Designing a minibinder against a Kangiella DUF3261 protein

The target was a DUF3261 domain-containing protein from Kangiella, possibly a single domain of it. The binding site combined strands, loops and a helical stretch, mixing hydrophobic and polar side chains.

Target sequence: MRNIVILLLCLSIWGCNPSYISDQHKVQIGQDVQFQLIQELPFKHGLQLLQSAQIDFQDQSRDLLFQTEVRDNRLIMVGLTPTGTRLFSIEMNQDQIIASGLPSNDELKPQYLLADMQLSLWPAELVSKALTGAEVNHSKPLERVISHNQQPIIIIRYTEPVYYRGNIEFHHLERGYRLNIELLSLEEISNAK

The starting binder had 63 residues and three helices: MRSFTEEDREQIEEIVKEFKDNKSNPGVNYIILILIIILYFASKGVDLDEEDIKEIEKLLFKQ

This is the structural model for those sequences.
């Protein structure tokens, strides 16, 4: 009888089905440019975001939804089809990055998606400290330019001074893709207690 | 899991070819490329499973 309970708990753990677990928090975002994923969650509240995104690369243009939660020392990003079917999930905490629904190997790191989000949403000072081999220029309002040897590699444009409250155009010049992000829903979550 | 027709394989190879012809850094671009391919099948009403995604990986890293 008691052994059945132990077996059921093992099955429950198996049901989580992560396809990727890693403790690597540093990723290459450009030629000779490294980005350290930022553990600090710099928002006064927990956040729940629902955003539409259009991925543009050459003649390909595809739409998806991002559902993001930032709270309790965790960052969770879920990708959905426009009709709401779950495609992937990525979670980061201080110890690990855990993902499912995305390929897992040394070339296909889910960390790259977290990096694009943090480059866009985290304060420029934190992003600058997390970069090696690149500089952040944010002197023009509603714009952030990341450069390597004075060559822009990423340009980010915003519609709002509080970045997660508006729309975002992320343009990776070196890698040749664009994310056009529109805010659909925002909830600021107070801390429990 | 048998969602790949010969037409679908040819479409994946065309998408991969466009991607590689832009001389992008392969390590970073593969996540975006994978998302494009997954969303291509989603637009056709096809949900990929883990075996399908591994087949796509083979096409991406095949020289």

All structures and binding effects described here were computed rather than measured. Each mutant was built on the running best, initially the starting binder, and replacements always refer to binder residues.

1. D47S+E57L+F61V altered a loop and helix 3. D47 had grazed target T85, E57 had rested on target L108, and F61 on target E107 and L108. Under these replacements, predicted affinity moved sharply downward. No reliable binding pose emerged, and the three effects could not be separated.

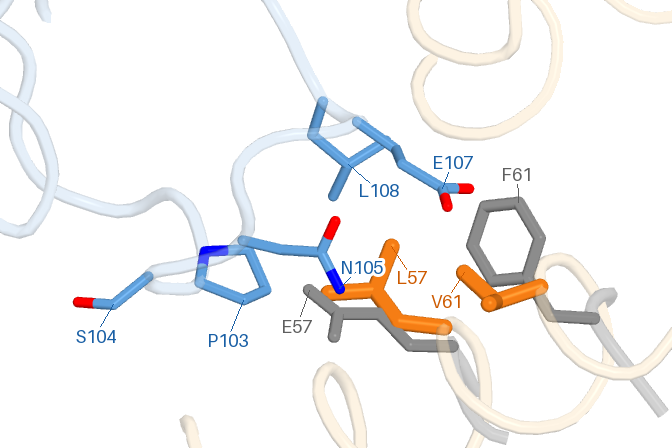
E57L and F61V near target P103, E107 and L108, with old side chains gray, new ones orange and target residues blue. Dashes in these pictures mark polar contacts in a single prediction; the text follows the consensus of the predictions, so the two can differ.

2. F61R changed only the helix 3 ring that lay against target E107 and L108. It was predicted to be strongly unfavorable for binding. The complex could not be placed with confidence. Although arginine could in principle pair with target E107, hydrophobic cover for L108 probably mattered more.

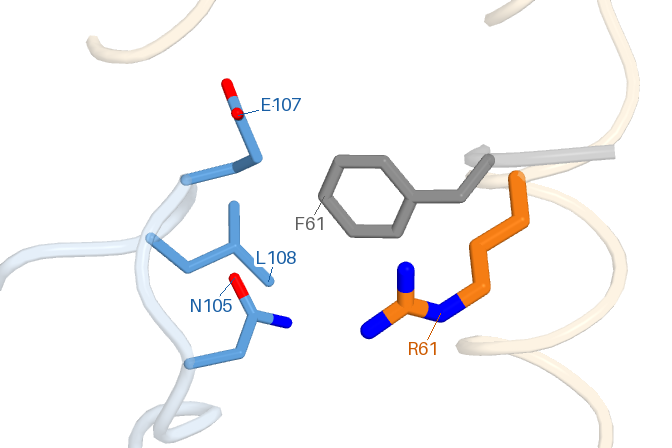
F61R, overlaid on the earlier pose, beside target N105, E107 and L108.

3. E18H+G27N+I31W spanned helices 1 and 2. E18 had sat near the like-charged target D59, G27 had brushed target E107 and Y112, and I31 had contacted target L108, K109 and L113. Compared with the running best, this mutant showed a large loss of predicted affinity. Its pose was uncertain; the added bulk at 27 or 31 may have been hard to accommodate.

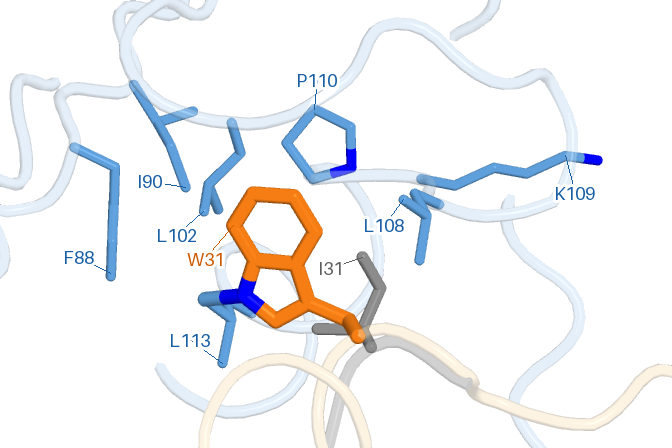
I31W among target F88, L102, L108 and L113.

4. V28Q+N29Q+I36M lay along helix 2. V28 had touched target Y112 and R175, N29 target R175, and I36 target I55, F57, Q60 and R62. The binder ended up binding better in the prediction and became the running best. Q28 hydrogen-bonded to target D116 and R175 and reached I29 and Y177. Q29 bonded to the target R175 backbone and met F57, while M36 exchanged target F57 for S61. Glutamine's reach and amide tip plausibly suited this polar patch, though no replacement was tested alone.

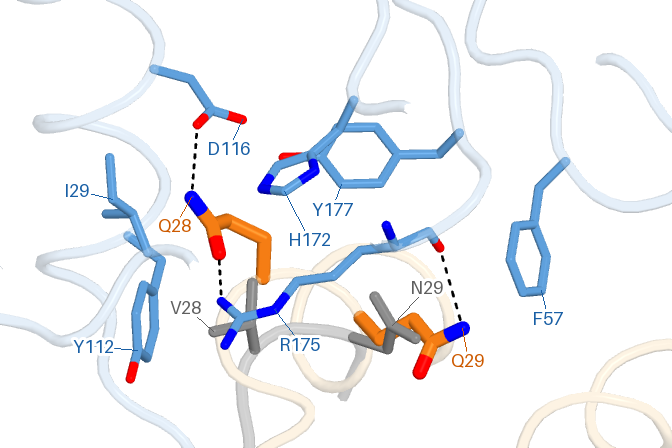
V28Q and N29Q with target F57, D116, R175 and Y177.

5. L33K+I34M+L35N changed the middle of helix 2. L33 had leaned on target F57, I34 on target P103, and L35 on target I55, F88 and L113. Under these replacements, computed affinity fell steeply. No dependable pose remained. One likely cost was putting an amide at 35, among hydrophobic side chains that cannot satisfy its hydrogen bonds.

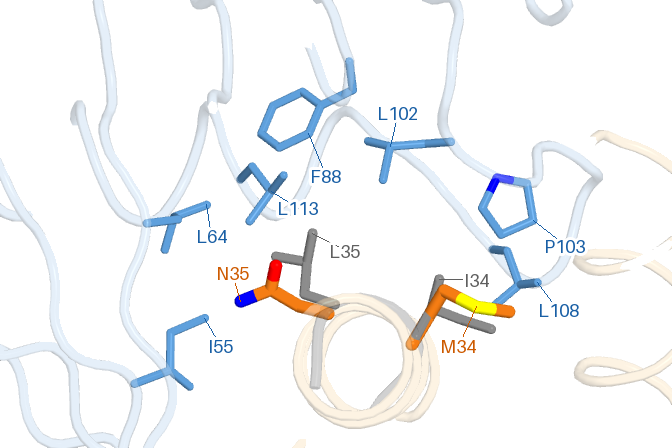
L35N and I34M, overlaid on the earlier pose, near target I55, F88, P103 and L113.

6. I34D+L35E+A42Q replaced the same I34 and L35, together with A42, which had skimmed target T81 farther along helix 2. The combination was highly unfavorable for modelled binding. The new contacts could not be assigned. Burying carboxylates strips away their water, a penalty this hydrophobic surface probably could not repay.

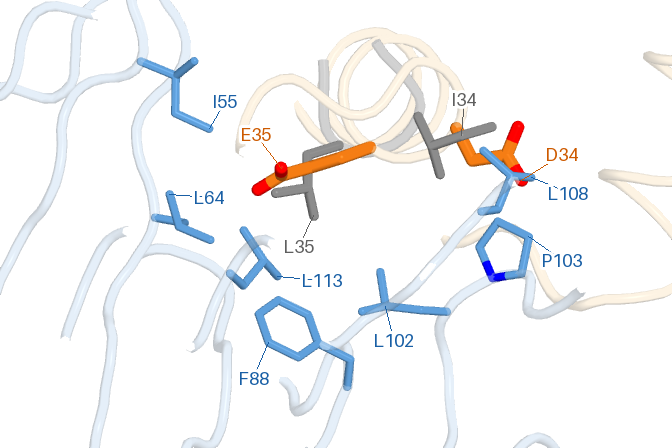
L35E and I34D, overlaid on the earlier pose, near target I55, F88, P103 and L113.

7. K23G removed a side chain that had no steady target contact, in the loop before helix 2. Compared with the running best, the mutant showed a loss of predicted affinity. G23 also lacked a steady partner. Binder Q28 gained a hydrogen bond to target H172, while binder E18 and Y30 lost contact with target Q58 and E107, respectively. The effect was presumably indirect, perhaps through loop flexibility.

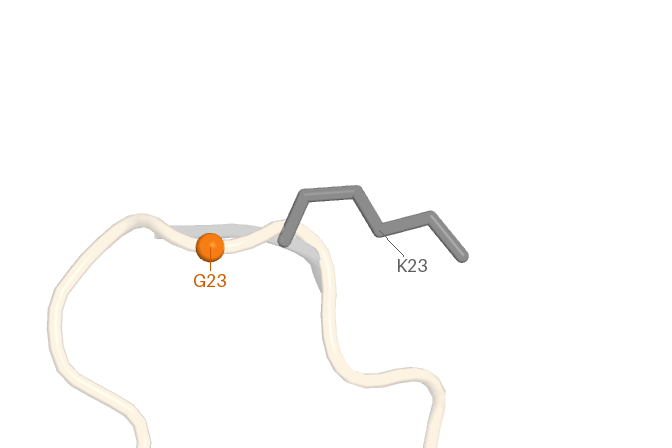
K23G, with no target residue near enough to draw.

8. P26N+I31F+L39I involved that loop and helix 2. The P26 backbone had hydrogen-bonded to target R175, I31 had met target L108, K109 and L113, and L39 target R62 and L64. The binder ended up with better predicted binding, and all three replacements were carried forward. F31 kept the old contacts and added target L102, P103, P110 and Y112. N26 bonded to and lay against target R175, while I39 kept leucine's partners. The ring probably filled its hydrophobic pocket more fully, although its contribution was not isolated.

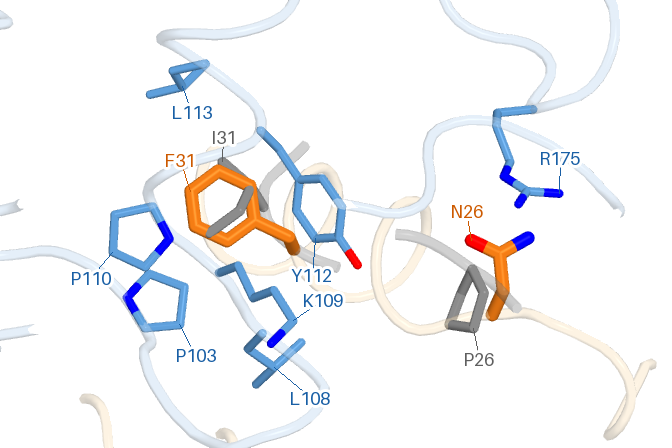
I31F and P26N with target P103, L108, P110, Y112 and R175.

9. E57K reversed a charge in helix 3, where glutamate had touched target P103 and L108 and hydrogen-bonded to the S104 backbone. Under E57K, predicted affinity moved downward. K57 only grazed target N105, and binder F19 lost target F57 and Q58. Lysine's charged amine cannot accept a hydrogen bond, which, with the lost packing, likely contributed.

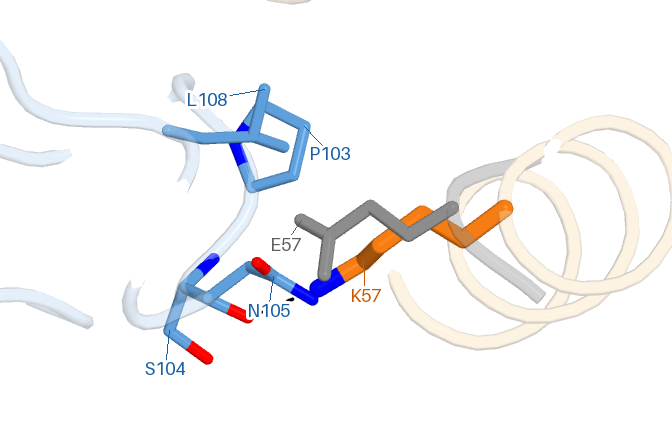
E57K beside target P103, S104, N105 and L108.

10. I39L restored the original leucine where isoleucine had contacted target R62 and L64. It was about neutral for predicted binding, so the running best kept I39. Leucine met the same partners, suggesting that either shape fitted and that the gain in mutant 8 came from position 26, 31 or both.

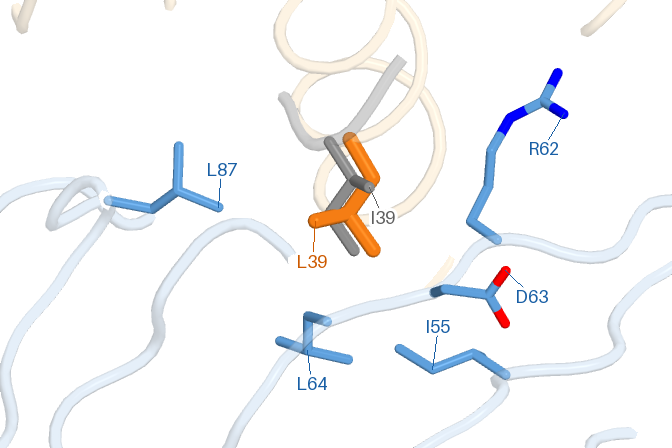
I39L beside target R62, L64 and L87.

11. L33W+L35I+I38F reshaped helix 2. L33 had lightly touched target F57, L35 had nestled against target I55, F88 and L113, and I38 had skirted target L87, G101 and P103. Compared with the running best, the mutant showed a large loss of computed affinity. W33 reached target F57, Q58 and Q60, and F38 target L102 and P103, but I35 retained only target F88, and binder F31 lost target P103. The new rings may have gained their contacts at the expense of central packing.

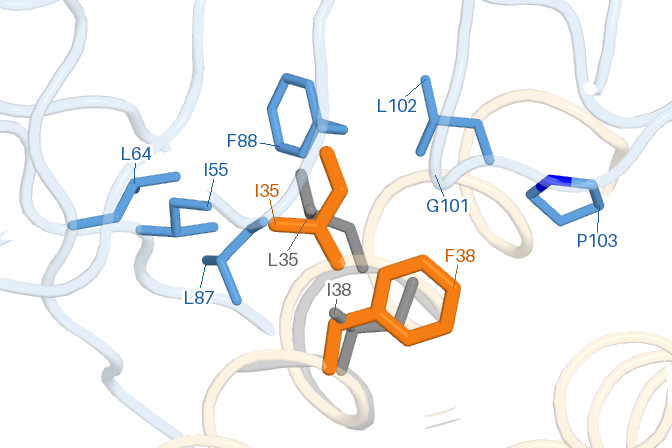
L35I and I38F among target I55, F88, L102 and P103.

12. F19L+Y30L+F31W replaced three aromatic residues. F19, in helix 1, had covered target F57 and Q58, Y30 had brushed target L108, and F31 had occupied the pocket around target L102, L108 and L113. The set was predicted to be very unfavorable for binding. No trustworthy pose was found. As in mutant 3, tryptophan may have been too large at 31, though other replacements accompanied it both times.

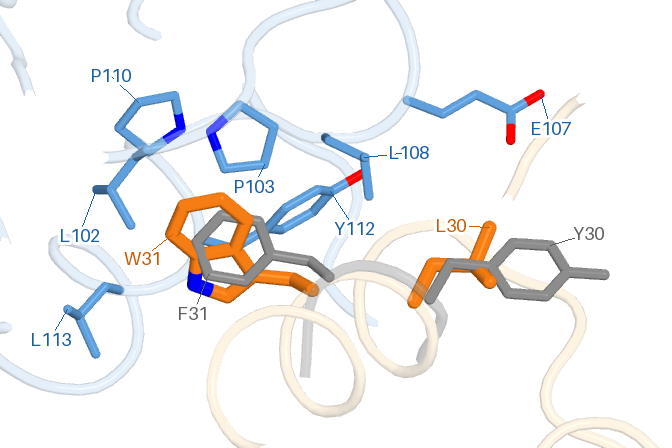
F31W and Y30L near target L102, L108, Y112 and L113.

13. Q28E+F31K+A42M fell within helix 2. Binder Q28 had touched target Y112 and hydrogen-bonded to R175 and Y177, F31 had filled its pocket, and A42 had grazed target T81 and L87. Under these replacements, predicted affinity dropped sharply. The binding geometry was unresolved. A buried lysine at 31 probably cost more than any attraction between E28 and target R175 could return.

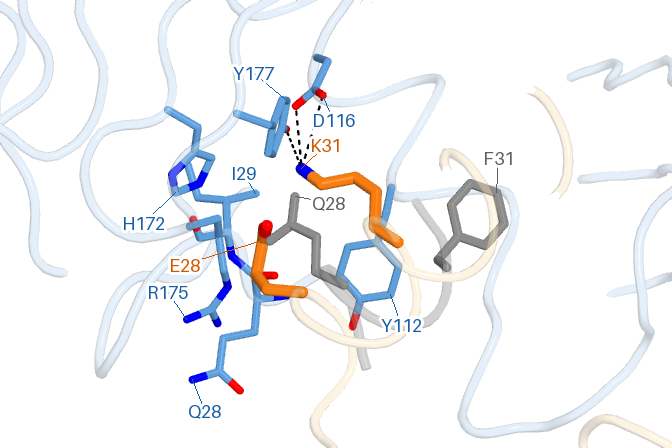
Binder Q28E and F31K with target Y112, D116, R175 and Y177.

14. Q29L+F31L+L35F swapped the side chains of the pocket residue F31 and of L35, which had faced target I55, F88 and L113. It also replaced Q29, which had contacted target F57 and bonded to the R175 backbone. This was strongly unfavorable for computed binding. The binder could not be reliably positioned. Leucine at 29 cannot form the side-chain hydrogen bond, and the two hydrophobic sites may have needed different shapes.

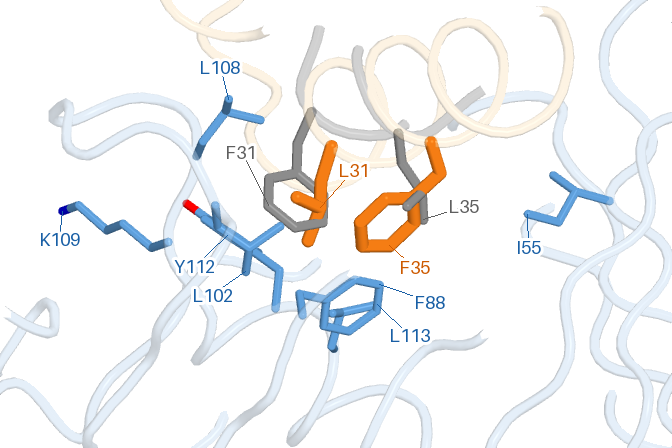
F31L and L35F among target I55, F88, L108 and L113.

15. N26R+L35I+E50L changed the loop and helices 2 and 3. N26 had hydrogen-bonded to target R175, L35 had met target I55, F88 and L113, and E50 target S19. Compared with the running best, the mutant showed a loss of predicted affinity. R26 left target R175 for a salt bridge with E107, I35 touched target L102 and L113, and L50 stayed on target S19. As in mutant 11, I35 missed target I55, suggesting that branching nearer the backbone fitted less well.

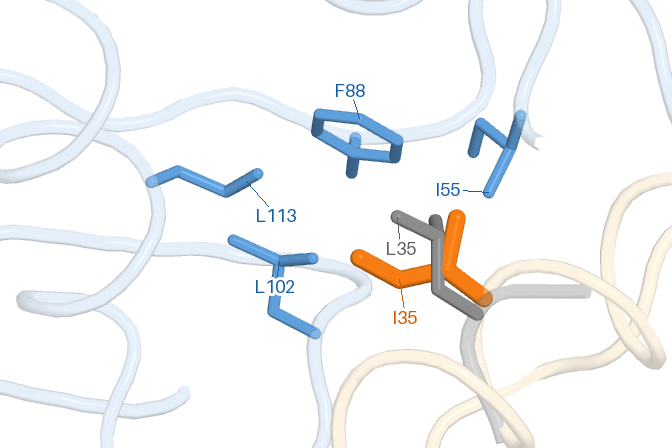
L35I with target I55, F88, L102 and L113.

16. K23G again removed the loop lysine, which still had no steady target contact, this time in a binder carrying P26N+I31F+L39I. The binder ended up binding better in the prediction and became the running best. G23 made no steady contact either, so contacts did not explain the gain. The contrast with mutant 7 suggested that glycine's effect depended on its surroundings, possibly on whether proline occupied position 26.

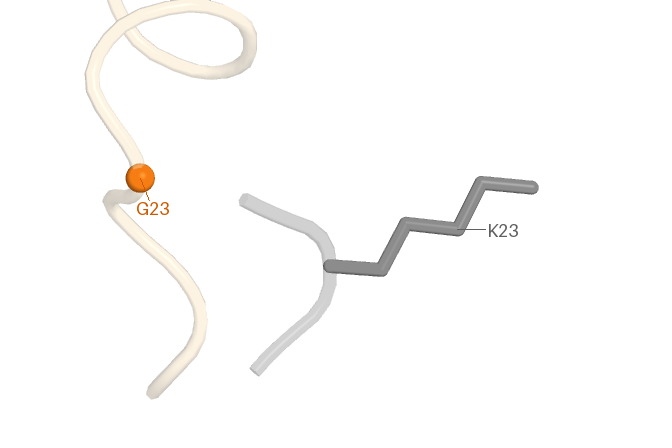
K23G, with the old binder overlaid on the new pose and no target residue near enough to draw.

The overall best was mutant 16, which carried K23G+P26N+V28Q+N29Q+I31F+I36M+L39I. It had a confidently modelled interface and was predicted to bind far better than the starting binder.

Final sequence: MRSFTEEDREQIEEIVKEFKDNGSNNGQQYFILILMIIIYFASKGVDLDEEDIKEIEKLLFKQ

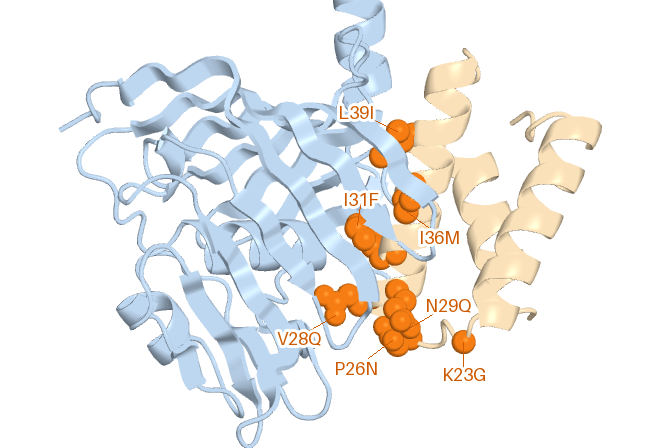
The final complex, with the target pale blue, the binder pale orange and side chains that differ from the start as orange spheres.

The predictions favored a hydrophobic face on binder helix 2, with phenylalanine at 31 in the pocket around target L102, L108 and L113, and leucine at 35 against target I55, F88 and L113. Binder I32, I34 and M36 extended that face, and 39 accepted leucine or isoleucine. Alongside it, the favored designs had neutral amides at 26, 28 and 29, hydrogen-bonding around target R175 and Y177. In helix 3, the predictions preferred glutamate at 57, by target S104 and N105, and phenylalanine at 61, over target L108. Glycine at 23 helped only in the later background.

The predictions argued directly against lysine at 57 and arginine at 61. Less decisively, because the replacements came in groups, they discouraged polar or charged residues in the hydrophobic face, tryptophan or leucine at 31, and isoleucine or phenylalanine at 35.